Tuning a minibinder against a CDGSH-type zinc finger protein

The target, an iron-binding CDGSH-type zinc finger protein from Actinomycetota (possibly just one domain of it): MPAKDYTAEAITVHWRSERCIHSARCLQGLPSVFDRDARPWIRPDGAPADRVAAVVDTCPSRALTYTRTDGSAGGPNAERPDEDAPSDVSTPVVVNVKRNGPMVVVGPVTVVDADGNVVSRDDRTFLCRCGGSARKPFCDGTHKSRGDWDDHTAR

The starting minibinder, 74 residues long: PPRAKRVLRRFIRRNRKPLGEDFAGLMRMLARAETQEQIQHVLDTIDNIAEDLGNPELDRLLRRFARRNGLHYQ

Structure prediction before any mutation:
């Protein structure tokens, strides 16, 4: 699907709703520009273009990208010439780790059990991290009854 | 389990709006479900989505649905 564009004098923000992974980081960072209750909900003239670009650069799925029209160099989420073109390189699958909860795998993934059987093939997958699920490898909600068990060691 | 599958399909359809982009994936998952274990997996997935969204209305509706249909719910 082509992007929906929101244009200001120095920057255009491109929105692709199909890429959204429900991250709220960019929306929380600049409410003068990103306001779910406003129409249009993206108003790029609500902040300096450098601040708009910096917040858009935090979008991990590229649901938000931008084009600078003021000659400035773009960051990681600057719009690419081939943004909507098919690619031989797979889009990375994102794993979001929930505090005291499952690993949330966002993107197309096939889960194969220890015997080689495909047990799921979906675009959003919830994997047990607490160790208590009765339907491993999938989360069954058991984490909710375990309190503060998360000893997260990855830094 | 044709009855559980039918009732769960209705639940998913009635909640299309709050489910958003997860609606299509859930419908595909349910269409493939043939066993009670697979039906439970769809229910667990909806539960996880509701928690991930932080949607208390969807969570309340899911809990009521599970009780009315004798399905396990954490």
């Amino acid at each position: 699907m082509p992007a929906k564009d929101y244009t200001a004098e120095a920057i255009t923000v491109h929105w692709r709703s199909e890429r959204c992974i429900h991250s709220a980081r960019c929306l929380q960072g600049l409410p003068s520009v990103f306001d779910r209750d406003a129409r249009p909900w993206i108003r790029p003239d609500g902040a300096p273009a450098d601040r708009v670009a910096a917040v858009v650069d935090t979008c991990p799925s590229r649901a938000l990208t931008y084009t600078r029209t003021d000659g400035s160099a773009g960051g990681p989420n600057a719009e690419r010439p081939d943004e909507d073109a098919p690619s031989d390189v797979s889009t990375p699958v994102v794993v979001n780790v929930k505090r005291n909860g499952p690993m949330v795998v966002v993107g197309p993934v096939t889960v194969v059990d220890a015997d080689g059987n495909v047990v799921s093939r979906d675009d959003r997958t919830f994997l047990c991290r607490c160790g208590g699920s009765a339907r491993k490898p999938f989360c069954d909600g058991t984490h909710k009854s375990r309190g503060d068990w998360d000893d997260h060691t990855a830094r | 389990p044709p009855r559980a599958k039918r009732v769960l399909r209705r639940f998913i359809r009635r909640n299309r709006k709050p489910l958003g982009e997860d609606f299509a994936g859930l419908m595909r998952m349910l269409a493939r479900a043939e066993t009670q274990e697979q039906i439970q997996h769809v229910l667990d997935t909806i539960d996880n989505i509701a928690e991930d969204l932080g949607n208390p209305e969807l969570d309340r509706l899911l809990r009521r649905f599970a009780r009315r249909n004798g399905l396990h719910y954490q």

On the target, the site combined a hydrophobic strand surface (P102, V104, F126) with charged residues (K98, D122, D123, R124), a loop carrying R135 and F138 to G141, and a helical stretch with H143 and K144. All structures and binding effects described here were computed, not measured. Each trial started from the best design so far, and every changed residue belongs to the binder.

Trial 1 made N48→R in helix 3, where the asparagine lay against target F126 and C139 and hydrogen-bonded to the C139 backbone. It ranked lower. No reliable pose emerged, but a long, charged side chain may suit this partly nonpolar spot poorly.

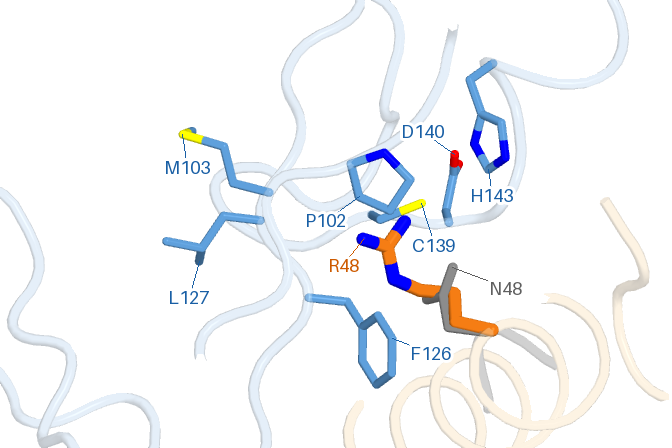
N48→R overlaid on the earlier pose, with the old side chain gray, the new one orange, and target residues including F126 and C139 blue. Here and below, any dashes link polar atoms that lie close in one sampled model; the text counts only contacts that most of the models share.

Trial 2 tried N48→Y at the same contact with target F126 and C139. Computed binding went down sharply. The binder could not be placed with confidence, perhaps because a rigid ring was too bulky there.

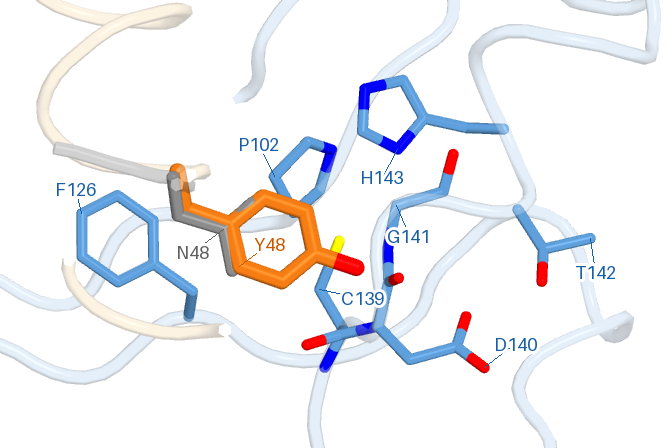
N48→Y overlaid on the earlier pose, near target P102, F126 and C139.

Trial 3 made E51→N + D52→A in helix 3. E51 had hydrogen-bonded to target H143, and D52 had formed salt bridges with target K98 and R124. The pair ranked far lower, with no dependable pose. Removing two acids facing a basic patch was the likely cause, though their shares cannot be separated.

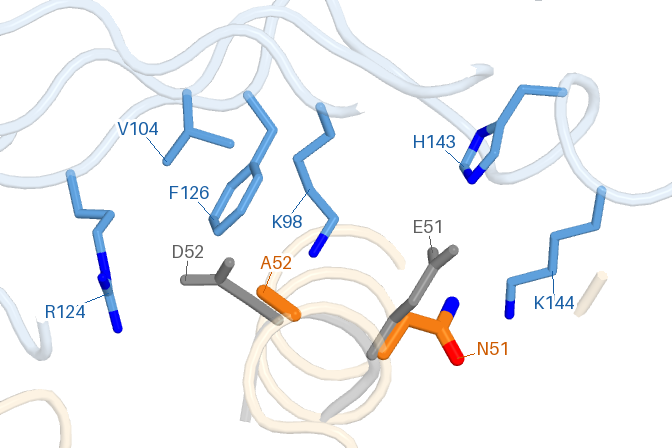
E51→N + D52→A overlaid on the earlier pose, near target K98, R124 and H143.

Trial 4 combined D47→N + Q74→N. D47 in helix 3 had a salt bridge to target K144, while the terminal Q74 rested on target D140 and G141. This was predicted to boost binding and became the best design so far. N47 hydrogen-bonded to K144. N74 stayed against G141, hydrogen-bonded to the D140 backbone and used its own backbone to bond to K144. The tail may have been better anchored, but neither change was tested alone.

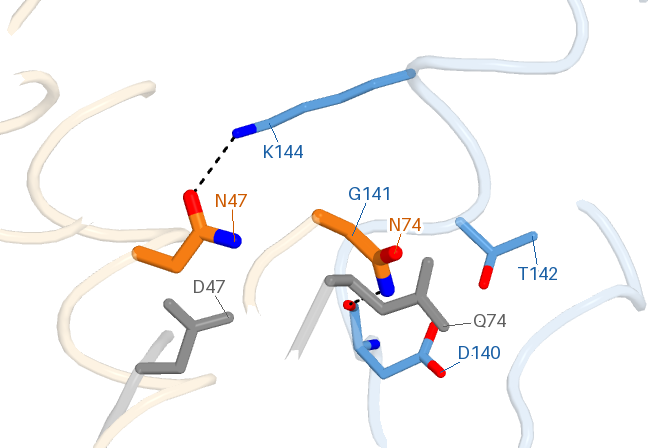
D47→N + Q74→N with target D140, G141 and K144.

Trial 5 made N48→M, again replacing the asparagine on target F126 and C139. The ranking was essentially unchanged, so N48 stayed. Methionine lost the backbone hydrogen bond but also reached target G141 and H143. Being neutral and flexible, it plausibly fitted where arginine and tyrosine had not, trading a polar bond for packing.

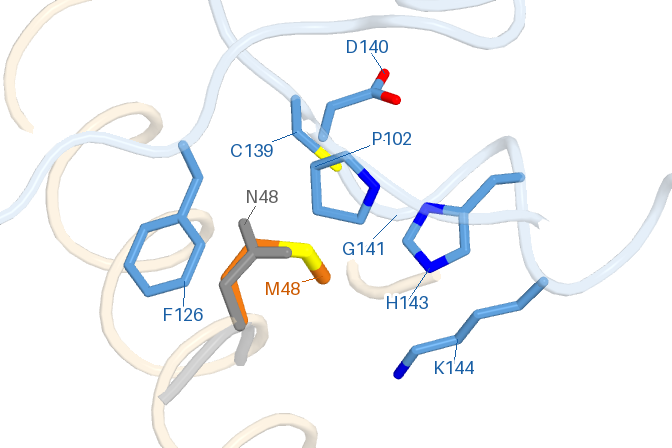
N48→M with target F126, C139, G141 and H143.

Trial 6 made R28→Q + D44→E + N47→S + E51→R. R28 in helix 2 had paired with target D123, and D44 in helix 3 with target R135, while N47 and E51 hydrogen-bonded to target K144 and H143. Computed binding went far down, leaving no trustworthy pose. Disturbed charge pairing is a reasonable guess, with no single change to blame.

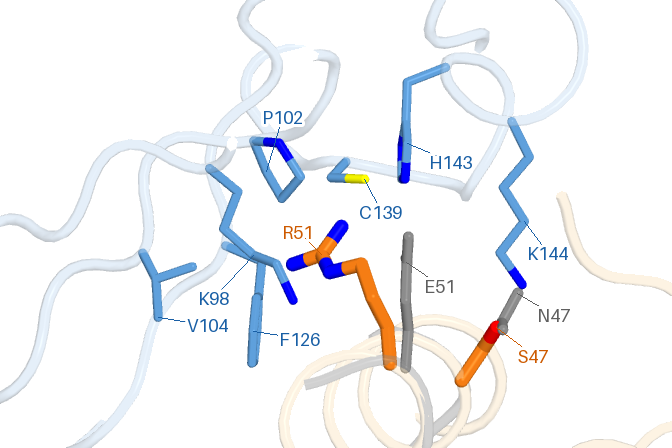
N47→S + E51→R overlaid on the earlier pose, near target K98, H143 and K144.

Trial 7 made E37→K at a helix 3 position that only grazed target R135. It ranked far lower, and its placement was uncertain. So faint a contact hardly explains the drop, although the reversed charge may have repelled R135.

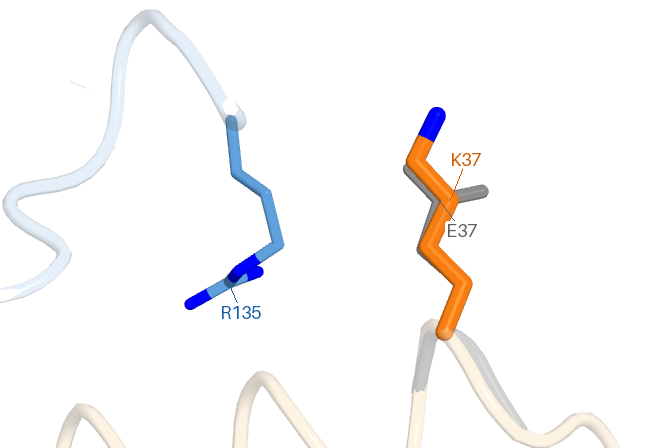
E37→K overlaid on the earlier pose, near target R135.

Trial 8 paired D22→W + D44→Q. D22 in helix 2 had a salt bridge to target R124, and D44 had one to target R135 while touching D140. The changes were predicted to diminish binding greatly. No convincing pose was found, probably because both arginines lost an acidic partner.

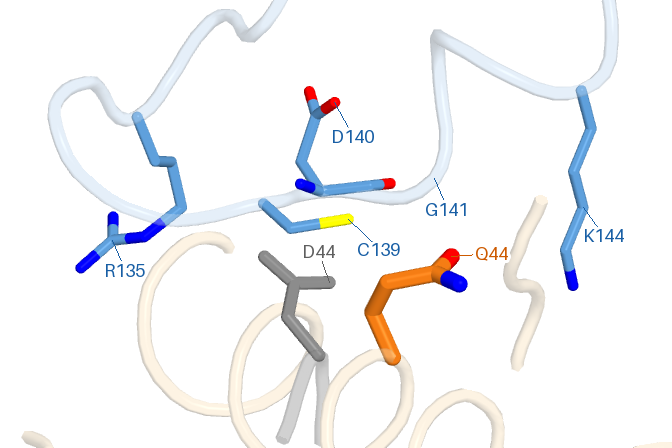
D44→Q with target R135 and D140.

Trial 9 made H72→V in the binder's tail, where histidine had no consistent target contact. It ranked higher and was carried forward. Valine only brushed target R135, but contacts shifted elsewhere. Binder E51 gained a salt bridge to target K98 and packing on K144, and binder N74 gained a hydrogen bond to target D140. Binder R63 no longer sat near the like-charged K144. Meanwhile, binder N48 lost its bond to the target C139 backbone, and binder D52 its bridge to target R124. The benefit was probably indirect.

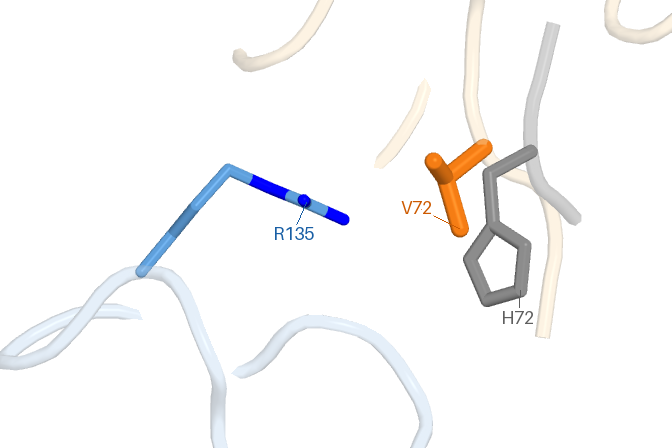
H72→V with target R135.

Trial 10 made D22→N + E51→Q + D52→K + V72→I. D22 had paired with target R124, both E51 and D52 with target K98, and V72 had skimmed target R135. The variant ranked far lower and lacked a reliable pose. Stripping three acids and adding a lysine likely spoiled the match to the basic patch.

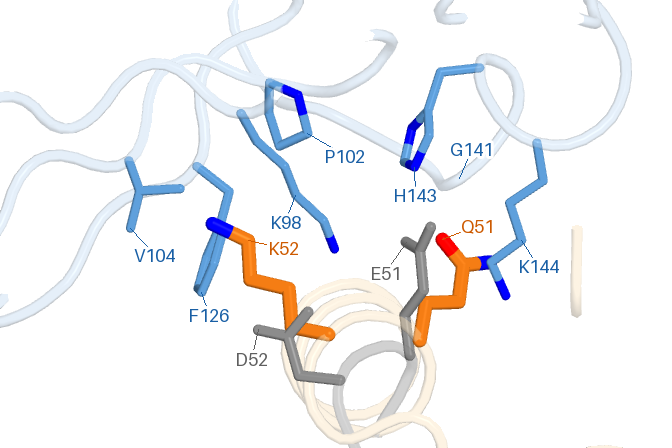
E51→Q + D52→K overlaid on the earlier pose, near target K98, F126 and H143.

Trial 11 made M29→Q in helix 2, where methionine leaned on target D122. Computed binding held about level, and the change was not kept. Glutamine preserved the contact and added a hydrogen bond to D122, which may have been worth little in competition with water.

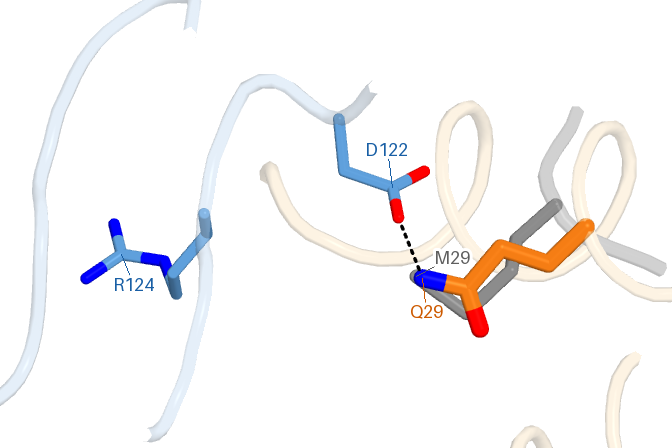
M29→Q with target D122 and R124.

Trial 12 made M29→E + R32→N + D44→G + V72→I. M29 had touched target D122, and R32, also in helix 2, had bridged to D122 and bonded to the target R121 backbone. D44 had paired with target R135, which V72 barely reached. Predicted binding went down steeply, with no clear pose. Lost salt bridges, an acid facing D122 and a helix-loosening glycine could all have contributed.

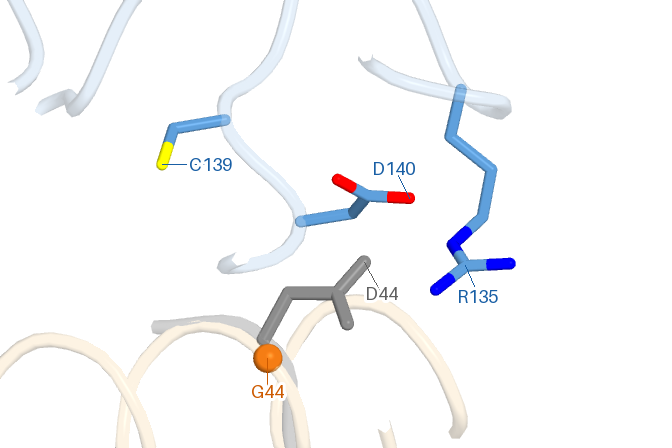
D44→G overlaid on the earlier pose, near target R135, C139 and D140.

Trial 13 combined N48→M + N74→F. N48 had sat on target F126 and C139, and N74 had hydrogen-bonded to target D140 and K144. This ranked far lower. M48 packed as in trial 5, while F74 lay along target D140 to T142, keeping the backbone bond to K144 but losing those to D140. Binder E51 lost its bridge to target K98, binder D52 regained target R124, and binder H41 replaced Q40 against target R135. Suspicion falls on F74, although N48→M had been neutral only in an earlier design.

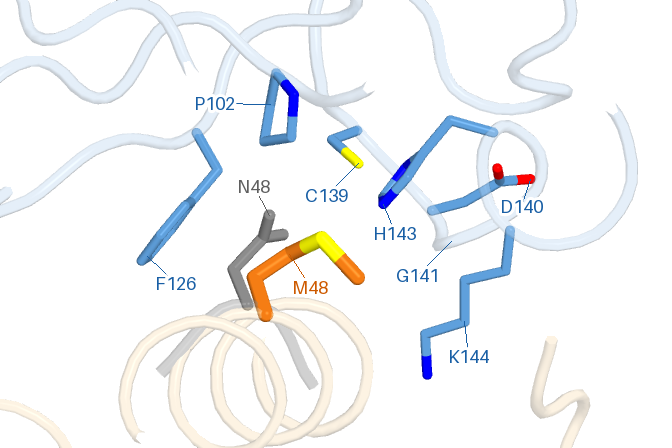
N48→M near target F126, C139 and H143, with the old binder overlaid on the new pose.

Trial 14 made P18→L + M29→Q + D52→E + P56→K. The prolines, in helices 1 and 4, had no lasting target contact, while M29 touched target D122 and D52 paired with target K98. Computed binding went up, and all four changes were kept. Q29 hydrogen-bonded to D122, and the longer E52 bridged to target R124 and lay on F126. Binder N48 recovered its bond to target C139, and binder D59 paired with target K144. L18 and K56 made no steady contacts. Since M29→Q alone had been neutral, glutamate's reach or steadier helices without proline seem likelier explanations.

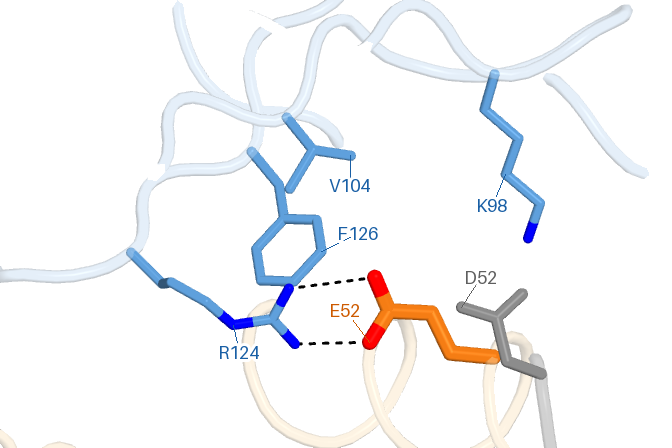
D52→E with target K98, R124 and F126.

Trial 15 made E51→M. The glutamate had lain against target K98, H143 and K144, with a salt bridge to K98 and a hydrogen bond to H143. The swap was predicted to diminish binding severely. Methionine still touched H143 and K144 but made neither polar interaction, suggesting that packing could not replace the carboxylate.

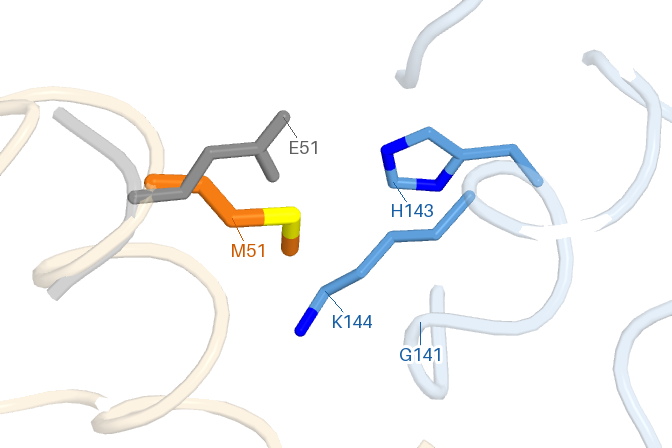
E51→M near target H143 and K144, with the old binder overlaid on the new pose.

Trial 16 made I49→V + E51→L in helix 3, where I49 rested on target F126 and E51 engaged target K98, H143 and K144. It ranked far lower. V49 still met F126, but L51 kept only K144, and binder N48 lost its bond to target C139. Given trial 15, losing the glutamate was probably enough.

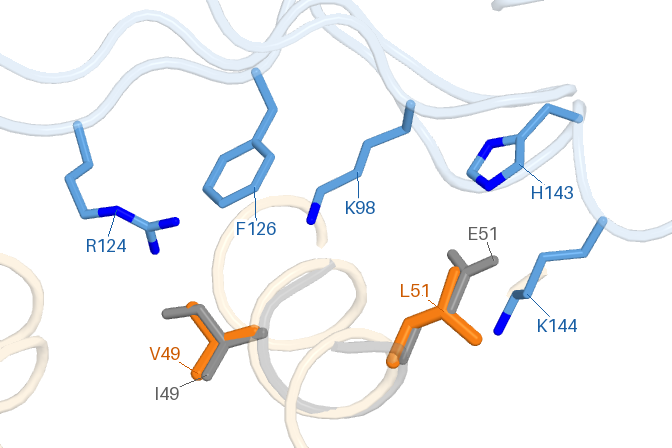
I49→V + E51→L with target K98, F126, H143 and K144.

Trial 17 made K17→R in helix 1, at a position without regular target contact. Computed binding went down. Arginine made no steady contact either, and although binder N48 lost its bond to target C139, the contacts do not reveal why.

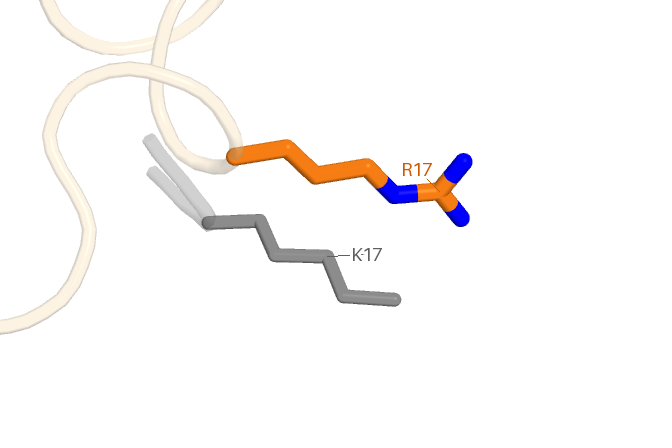
K17→R, with no target residue near enough to be drawn.

The best design overall came from trial 14 and ranked far higher than the start, with a confidently predicted interface. It carried P18→L + M29→Q + D47→N + D52→E + P56→K + H72→V + Q74→N.

Its sequence: PPRAKRVLRRFIRRNRKLLGEDFAGLMRQLARAETQEQIQHVLDTINNIAEELGNKELDRLLRRFARRNGLVYN

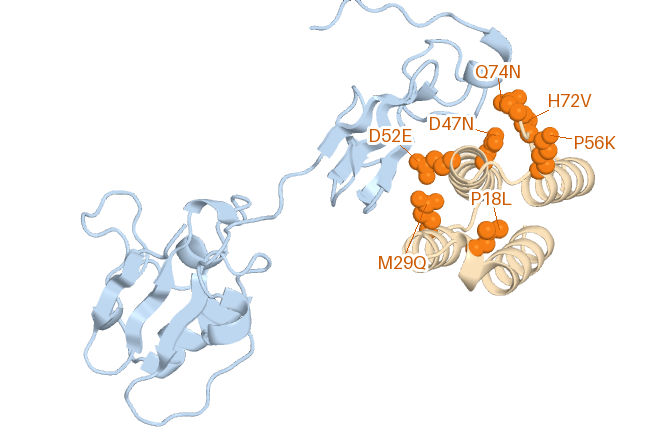
The whole final complex, with the target pale blue, the binder pale orange and side chains that differ from the start as orange spheres.

The predictions favor a binder that answers this target's basic residues with acids. The clearest case is E51, facing target K98 and H143. Binder D22 and E52 meet target R124, D44 meets target R135, and D59 meets target K144, though none of these was tested alone. In helix 2, R28 and R32 complement target D123 and D122, and position 29 accepts methionine or glutamine.

Around target F126, the favored design packs T45, I49 and a neutral asparagine or methionine at 48, with H41 on target F138. Asparagines at 47 and 74 supply hydrogen bonds to target K144 and, from 74, to D140, and valine is preferred to histidine at 72. The predictions argue against arginine or tyrosine at 48, hydrophobic replacements at 51, lysine at 37, arginine at 17, probably phenylalanine at 74, and combinations that strip the acids facing target K98, R124 and R135.